# Side-chain changes in a minibinder against a NifU family protein

The target was a SUF system NifU family Fe-S cluster assembly protein.

Target sequence: MTLQSGPAFDGLYGQMIMDHYRTPRNRDPLPDPTLKAYELNPFCGDLIDLQLQLDERGAVHLVYANSEGCSIIQASSSMMSEAVKGKNAAEIADLSGRFRAFLRDRAGEGAGEDSTLGDLNALGVVRQYPVRIKCALLPWTALEEAIKPR

Starting binder: NIIEFLLKIAIKMDKELDELAREYEELERKGSKKNRKRMRELAKEMRKIHKILTFVEKILFEEIAKEQ

Modelled complex:
Amino acid sequence: MTLQSGPAFDGLYGQMIMDHYRTPRNRDPLPDPTLKAYELNPFCGDLIDLQLQLDERGAVHLVYANSEGCSIIQASSSMMSEAVKGKNAAEIADLSGRFRAFLRDRAGEGAGEDSTLGDLNALGVVRQYPVRIKCALLPWTALEEAIKPR
Amino acid sequence: NIIEFLLKIAIKMDKELDELAREYEELERKGSKKNRKRMRELAKEMRKIHKILTFVEKILFEEIAKEQ
Repeated sequence: MTLQSGPAFDGLYGQMIMDHYRTPRNRDPLPDPTLKAYELNPFCGDLIDLQLQLDERGAVHLVYANSEGCSIIQASSSMMSEAVKGKNAAEIADLSGRFRAFLRDRAGEGAGEDSTLGDLNALGVVRQYPVRIKCALLPWTALEEAIKPR
Repeated sequence: NIIEFLLKIAIKMDKELDELAREYEELERKGSKKNRKRMRELAKEMRKIHKILTFVEKILFEEIAKEQ
């Protein structure tokens, strides 16, 4: 049985966000990660521990993404961990930039969906809750840090 | 019901965080040293509200799960 409620329930706590919160993807630590990052927002206490294993072509093969904090960082971490599979560093940088731009676009609710973002489109609702944008972006900051050249 | 109550609390807390964040950003944009104390007070308050909101969300999702 699916609960139905007013705009708040269809928005911030919609089915896609709740799914990723309740059943977070890629929560098993990697035995031999190629890349790692850890990010903490000292302002609110949100954090993420990220590990990536790259294949021989430099594409992401396995991901570990473990976050603590509000529902938005947990859903965003889970969504990010799926979205980066099969991508190399350049593709990840492109994806991350498109997601950041998607969240910056405050003008067009609903009209601003980007079909290339998949599940990440569900996070567009945080534009209505500007403080949550930082929660949504922390996993992506960790990702960008992990893929930086030395 | 309890789910609707928790949703209203979470929405209200998000709105309060947004108001505090706007004041913080305004003071940061001005850049005056005299605003540092107020900015620290705002940051502490926002951190407290964020922690409570995280707990409210945990309870909310537990209640939603009971309805399934």

Every structure, and every gain, loss or tie in binding, was a computational estimate rather than a measurement.

## Round 1

E19S, R47W and H50Q changed the starting binder. Glu19 had no steady contact, Arg47 lay against target Phe43 and Cys44 and hydrogen-bonded to that loop's backbone, and His50 touched target Cys44 and Cys70 and hydrogen-bonded to Asp46. Swapping in these changes was predicted to leave a weaker binder. Trp47 reached target Gly45 but made no backbone bonds, while Gln50 kept only Cys44. The lost hydrogen bonds were a likely cost.

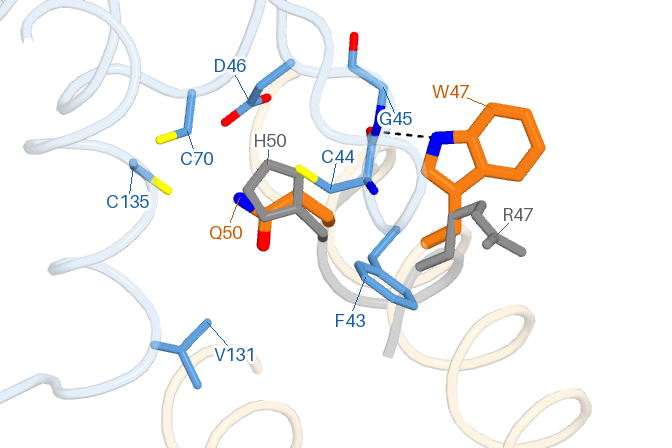
R47W and H50Q near target Phe43, Cys44, Asp46 and Cys70, with old side chains gray, new ones orange and target residues blue. Dashes in these pictures mark polar contacts in a single prediction; the discussion ignores those that don't recur across predictions.

## Round 2

E57K and Q68N replaced Glu57, which hydrogen-bonded to target Tyr13 and Ser71 and formed a salt bridge with Arg132, and Gln68, which hydrogen-bonded to target Arg22. In predicted binding, this was a large step backward. No reliable bound structure emerged, plausibly because lysine brought a positive charge beside target Arg132.

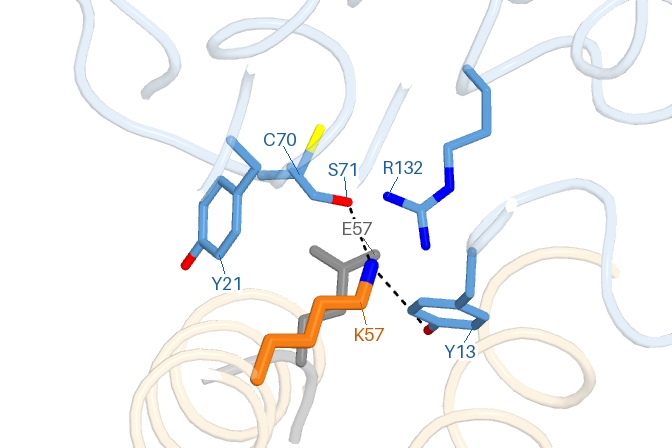
E57K with target Tyr13, Ser71 and Arg132.

## Round 3

L53E and I64V altered the second helix, where Leu53 rested against target Arg132 and Ile64 against target Leu3, Phe9 and Met18. The pair yielded a binder expected to grip about as firmly as the running best, which stayed in place. Glu53 formed a salt bridge with Arg132, while Val64 retained only Phe9, so a gain may have offset a loss.

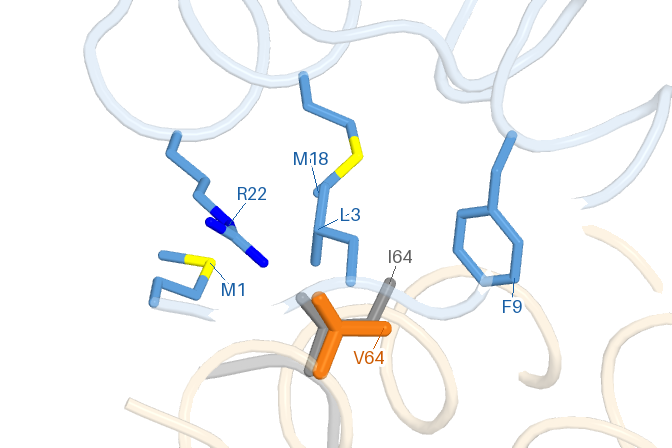
I64V with target Leu3, Phe9 and Met18.

## Round 4

A21G, E57S and E67K changed Ala21, which grazed target Val131, the hydrogen-bonding Glu57, and Glu67, which had no steady contact. The substitutions left a much weaker binder in the model. Ser57 only brushed target Tyr13 and Ser71, apparently too short to bond with them and lacking the charge for Arg132. Glycine may also have loosened the first helix.

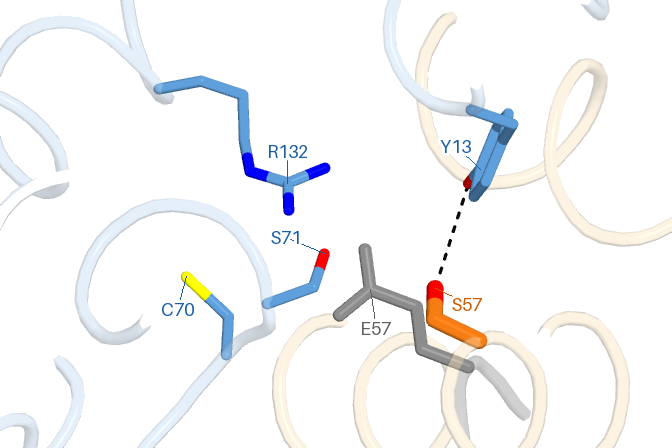
E57S with target Tyr13, Ser71 and Arg132.

## Round 5

L17Y, H50L and T54I replaced Leu17 beside target Val131, His50 at target Cys44, Asp46 and Cys70, and Thr54 beside Cys70. Computed binding fell far below the running best. Tyr17 kept its contact and Ile54 added target Gly69, but Leu50 held only Cys44. Leucine cannot hydrogen-bond to Asp46, which probably contributed.

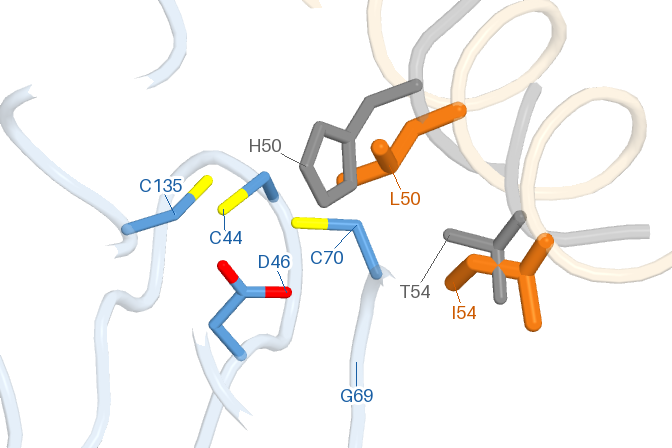
H50L and T54I with target Cys44, Asp46, Gly69 and Cys70.

## Round 6

L17E, E57M and E67Q changed Leu17 at target Val131, Glu57 at target Tyr13, Ser71 and Arg132, and the non-contacting Glu67. They yielded a binder predicted to grip far less firmly. Met57 merely lay against Tyr13. Glu17 made its own salt bridge to Arg132, which evidently could not compensate for the polar network lost at position 57.

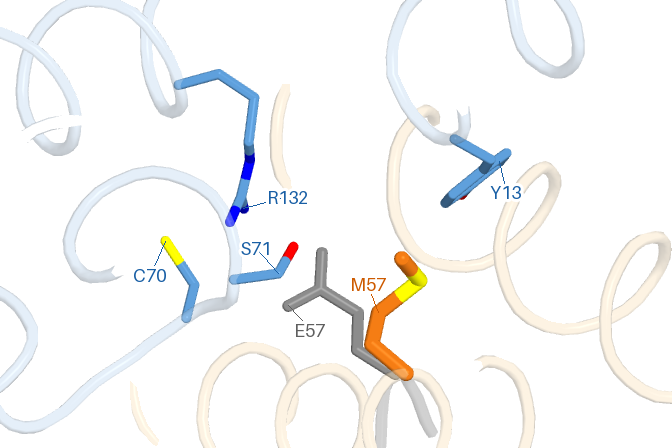
E57M with target Tyr13, Ser71 and Arg132.

## Round 7

L53Q and L60Q put amides in place of leucines touching target Arg132 and Tyr13, respectively. Swapping them in was expected to weaken binding. Gln60 still met Tyr13, but Gln53 scarcely reached Arg132. Unlike glutamate at position 53, glutamine offered no salt bridge in exchange for the nonpolar contact, which may explain part of the decline.

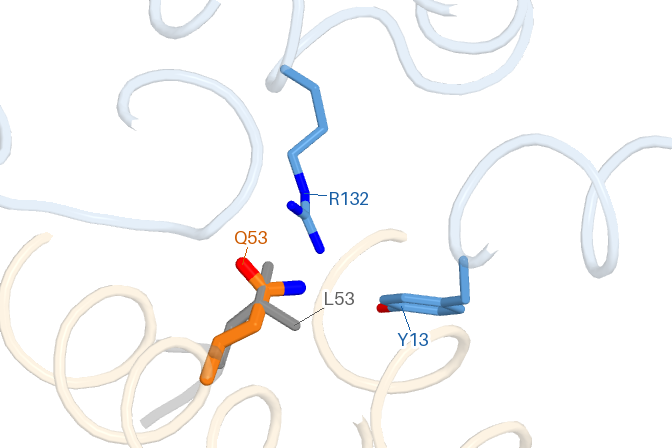
L53Q with target Tyr13 and Arg132.

## Round 8

N1S and I64Y changed Asn1, which had no steady contact, and Ile64, which met target Leu3, Phe9 and Met18. In predicted binding, this was neither a gain nor a loss, and neither change was kept. Tyr64 retained Phe9 and Met18. Together with the earlier valine, it suggested that position 64 tolerated side chains of different sizes.

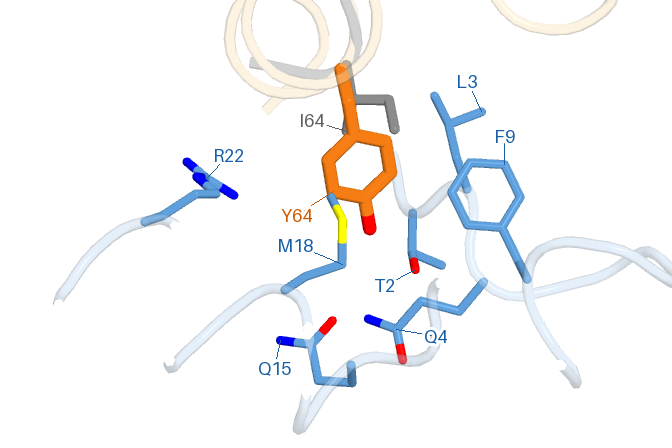
I64Y with target Leu3, Phe9 and Met18.

## Round 9

D18I, E57D and L60W replaced Asp18 beside target Pro130, Glu57 in its polar network, and Leu60 beside target Tyr13. The resulting binder's modelled grip was much weaker. No dependable complex was obtained, so contacts could not explain the result. Shortening the acid while enlarging its neighbour may have upset the fit around Tyr13.

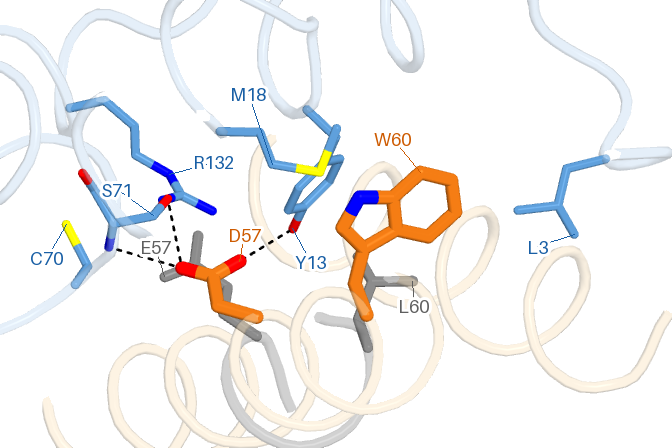
E57D and L60W with target Tyr13, Ser71 and Arg132.

## Round 10

I11F, A43I and R47W changed Ile11, which grazed target Ala8 and Tyr129, Ala43, which touched target Phe43, and Arg47, which bonded to that loop's backbone. Swapping them in gave a predicted stronger binder, the new running best. Phe11 met target Tyr13 and Tyr129, and Ile43 lay against Phe43. Trp47 covered target Phe43, Cys44 and Gly45 and hydrogen-bonded to the Pro42 backbone.

Greater nonpolar burial probably helped, though no change could be credited alone. R47W had also appeared in round 1, suggesting that its companions accounted for the different outcomes.

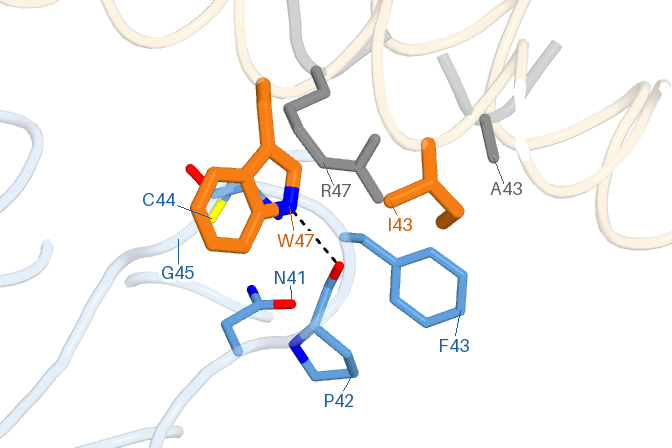
R47W and A43I with target Pro42, Phe43, Cys44 and Gly45.

## Round 11

On this new background, L17F, M46F and E57D replaced Leu17 at target Val131, Met46 at target Phe43, and Glu57. Predicted binding took a step backward. Both phenylalanines kept those contacts, and Asp57 preserved the salt bridge and hydrogen bonds to the target's Tyr13 and Ser71 side chains. It lost the bond to the Ser71 backbone, however, suggesting that glutamate's extra length mattered.

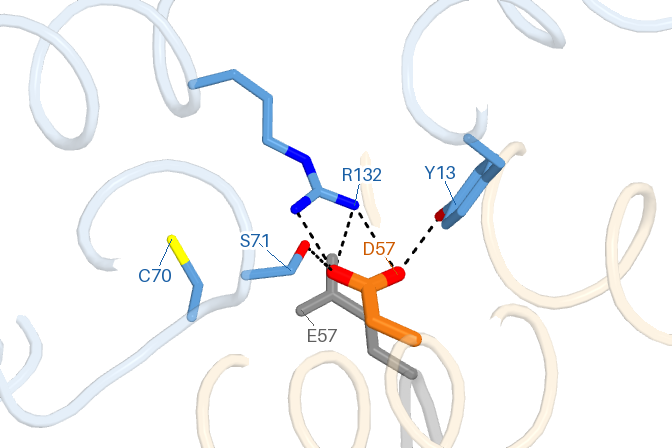
E57D with target Tyr13, Ser71 and Arg132.

## Round 12

H50L, K58L and Q68T changed His50, bonded to target Asp46, along with Lys58 and Gln68, which only skimmed target Tyr21 and Gln15/Met18, respectively. They yielded a far looser computed grip than the running best. Leu58 and Thr68 remained marginal, while Leu50 again lost Asp46 and Cys70, making histidine's removal the likeliest cause.

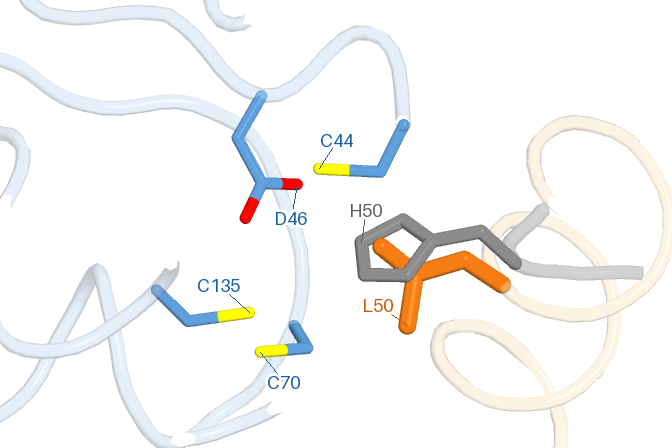
H50L with target Cys44, Asp46 and Cys70.

## Round 13

D18S, Y24L and E57L replaced Asp18 at target Pro130 and Val131, Tyr24 at target Phe43, and Glu57 at target Tyr13, Ser71 and Arg132. These substitutions left a binder predicted to be much weaker. The model could not place it with confidence. Leucine could supply none of glutamate's polar bonds, though the other changes may have contributed.

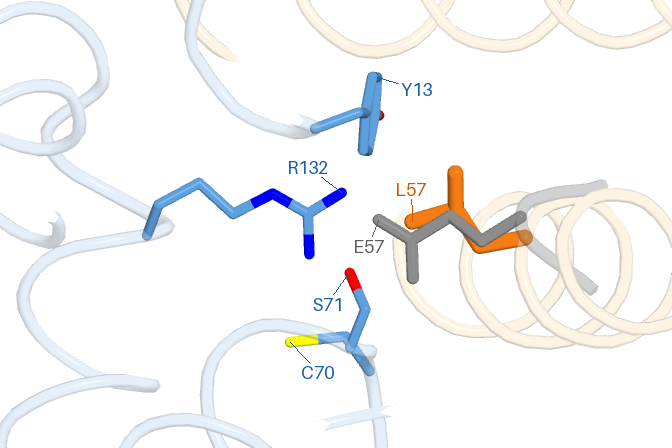
E57L with target Tyr13, Ser71 and Arg132.

## Round 14

A21V and E57L changed Ala21, at the edge of target Val131, and the salt-bridging Glu57. Expected binding dropped far below the running best. Again no trustworthy bound structure appeared, and the change shared with round 13, E57L, was the natural suspect.

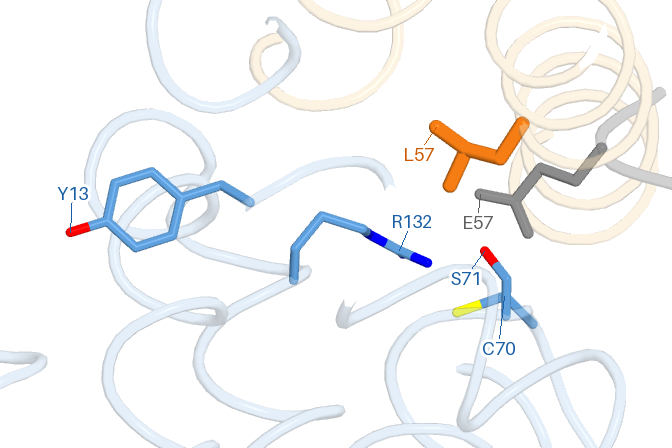
E57L beside target Tyr13, Cys70, Ser71 and Arg132.

## Round 15

W47F, E57T and Q68W replaced Trp47 on the target's Pro42–Gly45 stretch, Glu57 in its network, and Gln68, which skimmed target Gln15 and Met18. The resulting binder was predicted to hold far less firmly. Trp68 settled against Gln15 and Met18, but Thr57 only touched target Tyr13. Phe47, lacking the indole NH, lost the Pro42 bond as well as the Gly45 contact. These losses probably outweighed the new packing.

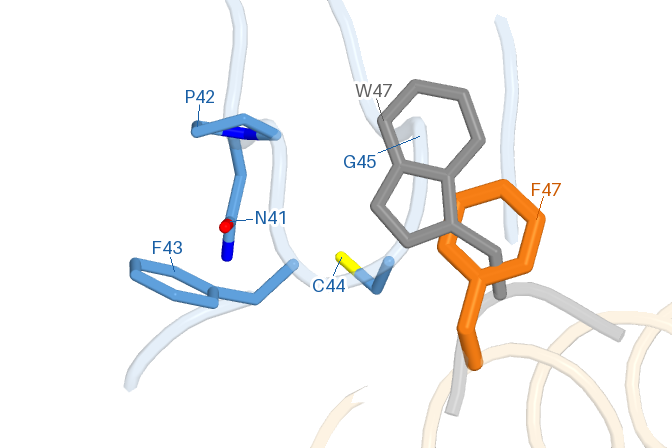
W47F with target Pro42, Phe43, Cys44 and Gly45.

## Round 16

A21L and A65V enlarged alanines that just reached target Val131 and Arg22, respectively. Swapping them in strengthened predicted binding, and both were carried forward into a new running best. Leu21 nestled among target Phe43, Pro130, Val131 and Lys134, and Val65 met Arg22. Binder Asp18 gained a hydrogen bond to the Val131 backbone, although Phe11 left target Tyr13. Filling a largely nonpolar gap probably helped, but the two changes were not tested separately.

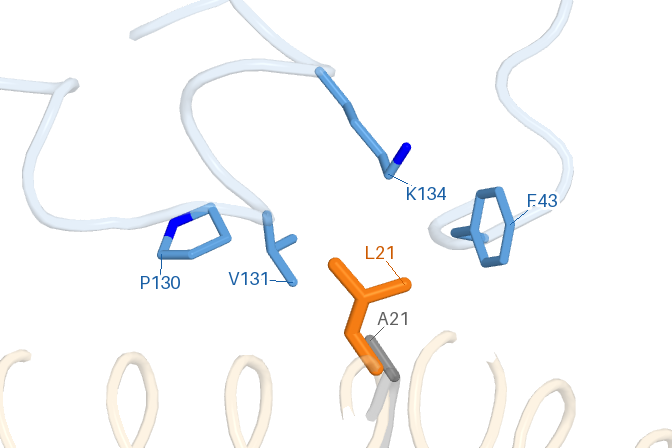
A21L with target Phe43, Pro130, Val131 and Lys134.

## Round 17

D18Q and Q68R changed Asp18, which touched target Tyr129 and Pro130 and bonded to the Val131 backbone, and Gln68, now without a steady contact. In computed binding, this was a step backward. Arg68 only grazed target Gln15. Gln18 stayed against Pro130 and Val131 but lost the hydrogen bond, for which a short carboxylate seemed better suited.

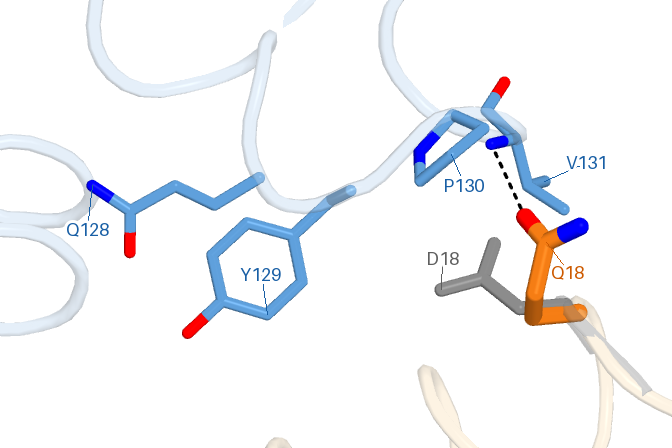
D18Q with target Tyr129, Pro130 and Val131.

## Round 18

E26R and E67A replaced glutamates with no steady target contact. They yielded a binder expected to grip about as firmly as the running best, and were not kept. The new residues also stayed clear of the target, which probably explained the tie.

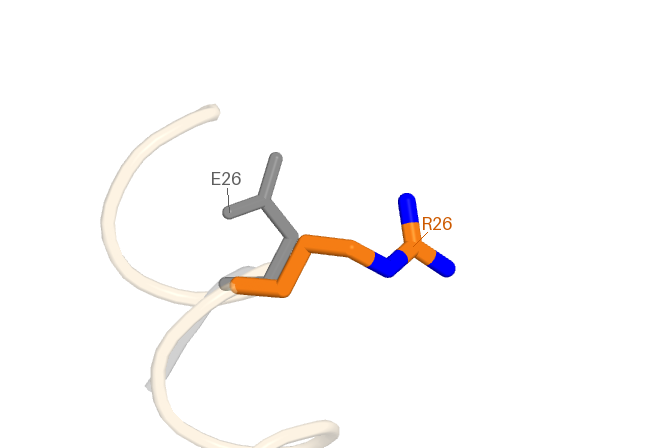
E26R, with no target residue close enough to be drawn.

## What the predictions favored

The best design overall came from round 16 and carried I11F, A21L, A43I, R47W and A65V.

Final binder: NIIEFLLKIAFKMDKELDELLREYEELERKGSKKNRKRMRELIKEMWKIHKILTFVEKILFEEIVKEQ

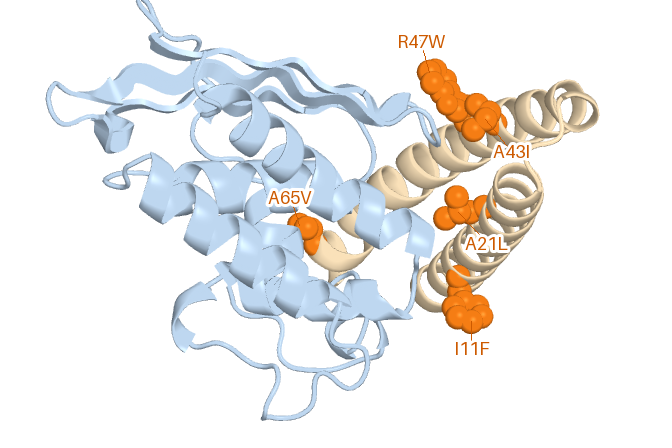
The final complex, with the target pale blue, the binder pale orange and side chains that differ from the start as orange spheres.

The predictions favored keeping the binder's polar anchors: Glu57 for target Tyr13, Ser71 and Arg132, His50 for target Asp46 and the nearby cysteines, and Asp18 for the target's Val131 backbone. Every design that replaced one of these fared worse, although each carried other changes too. Binder Asp14 supplied a further salt bridge to Arg132.

Around these anchors, the models favored substantial nonpolar side chains. Binder Leu21, Tyr24, Ile43, Met46 and Trp47 gathered around target Phe43, with Trp47 also bonding to the backbone. Binder Leu7, Leu60 and Phe61 covered target Tyr13, and Val65 met target Arg22. Binder positions 1, 26, 64 and 67 appeared tolerant. The changes to avoid were a basic, nonpolar or shorter side chain at 57, leucine or glutamine at 50, and paired glutamines at 53 and 60.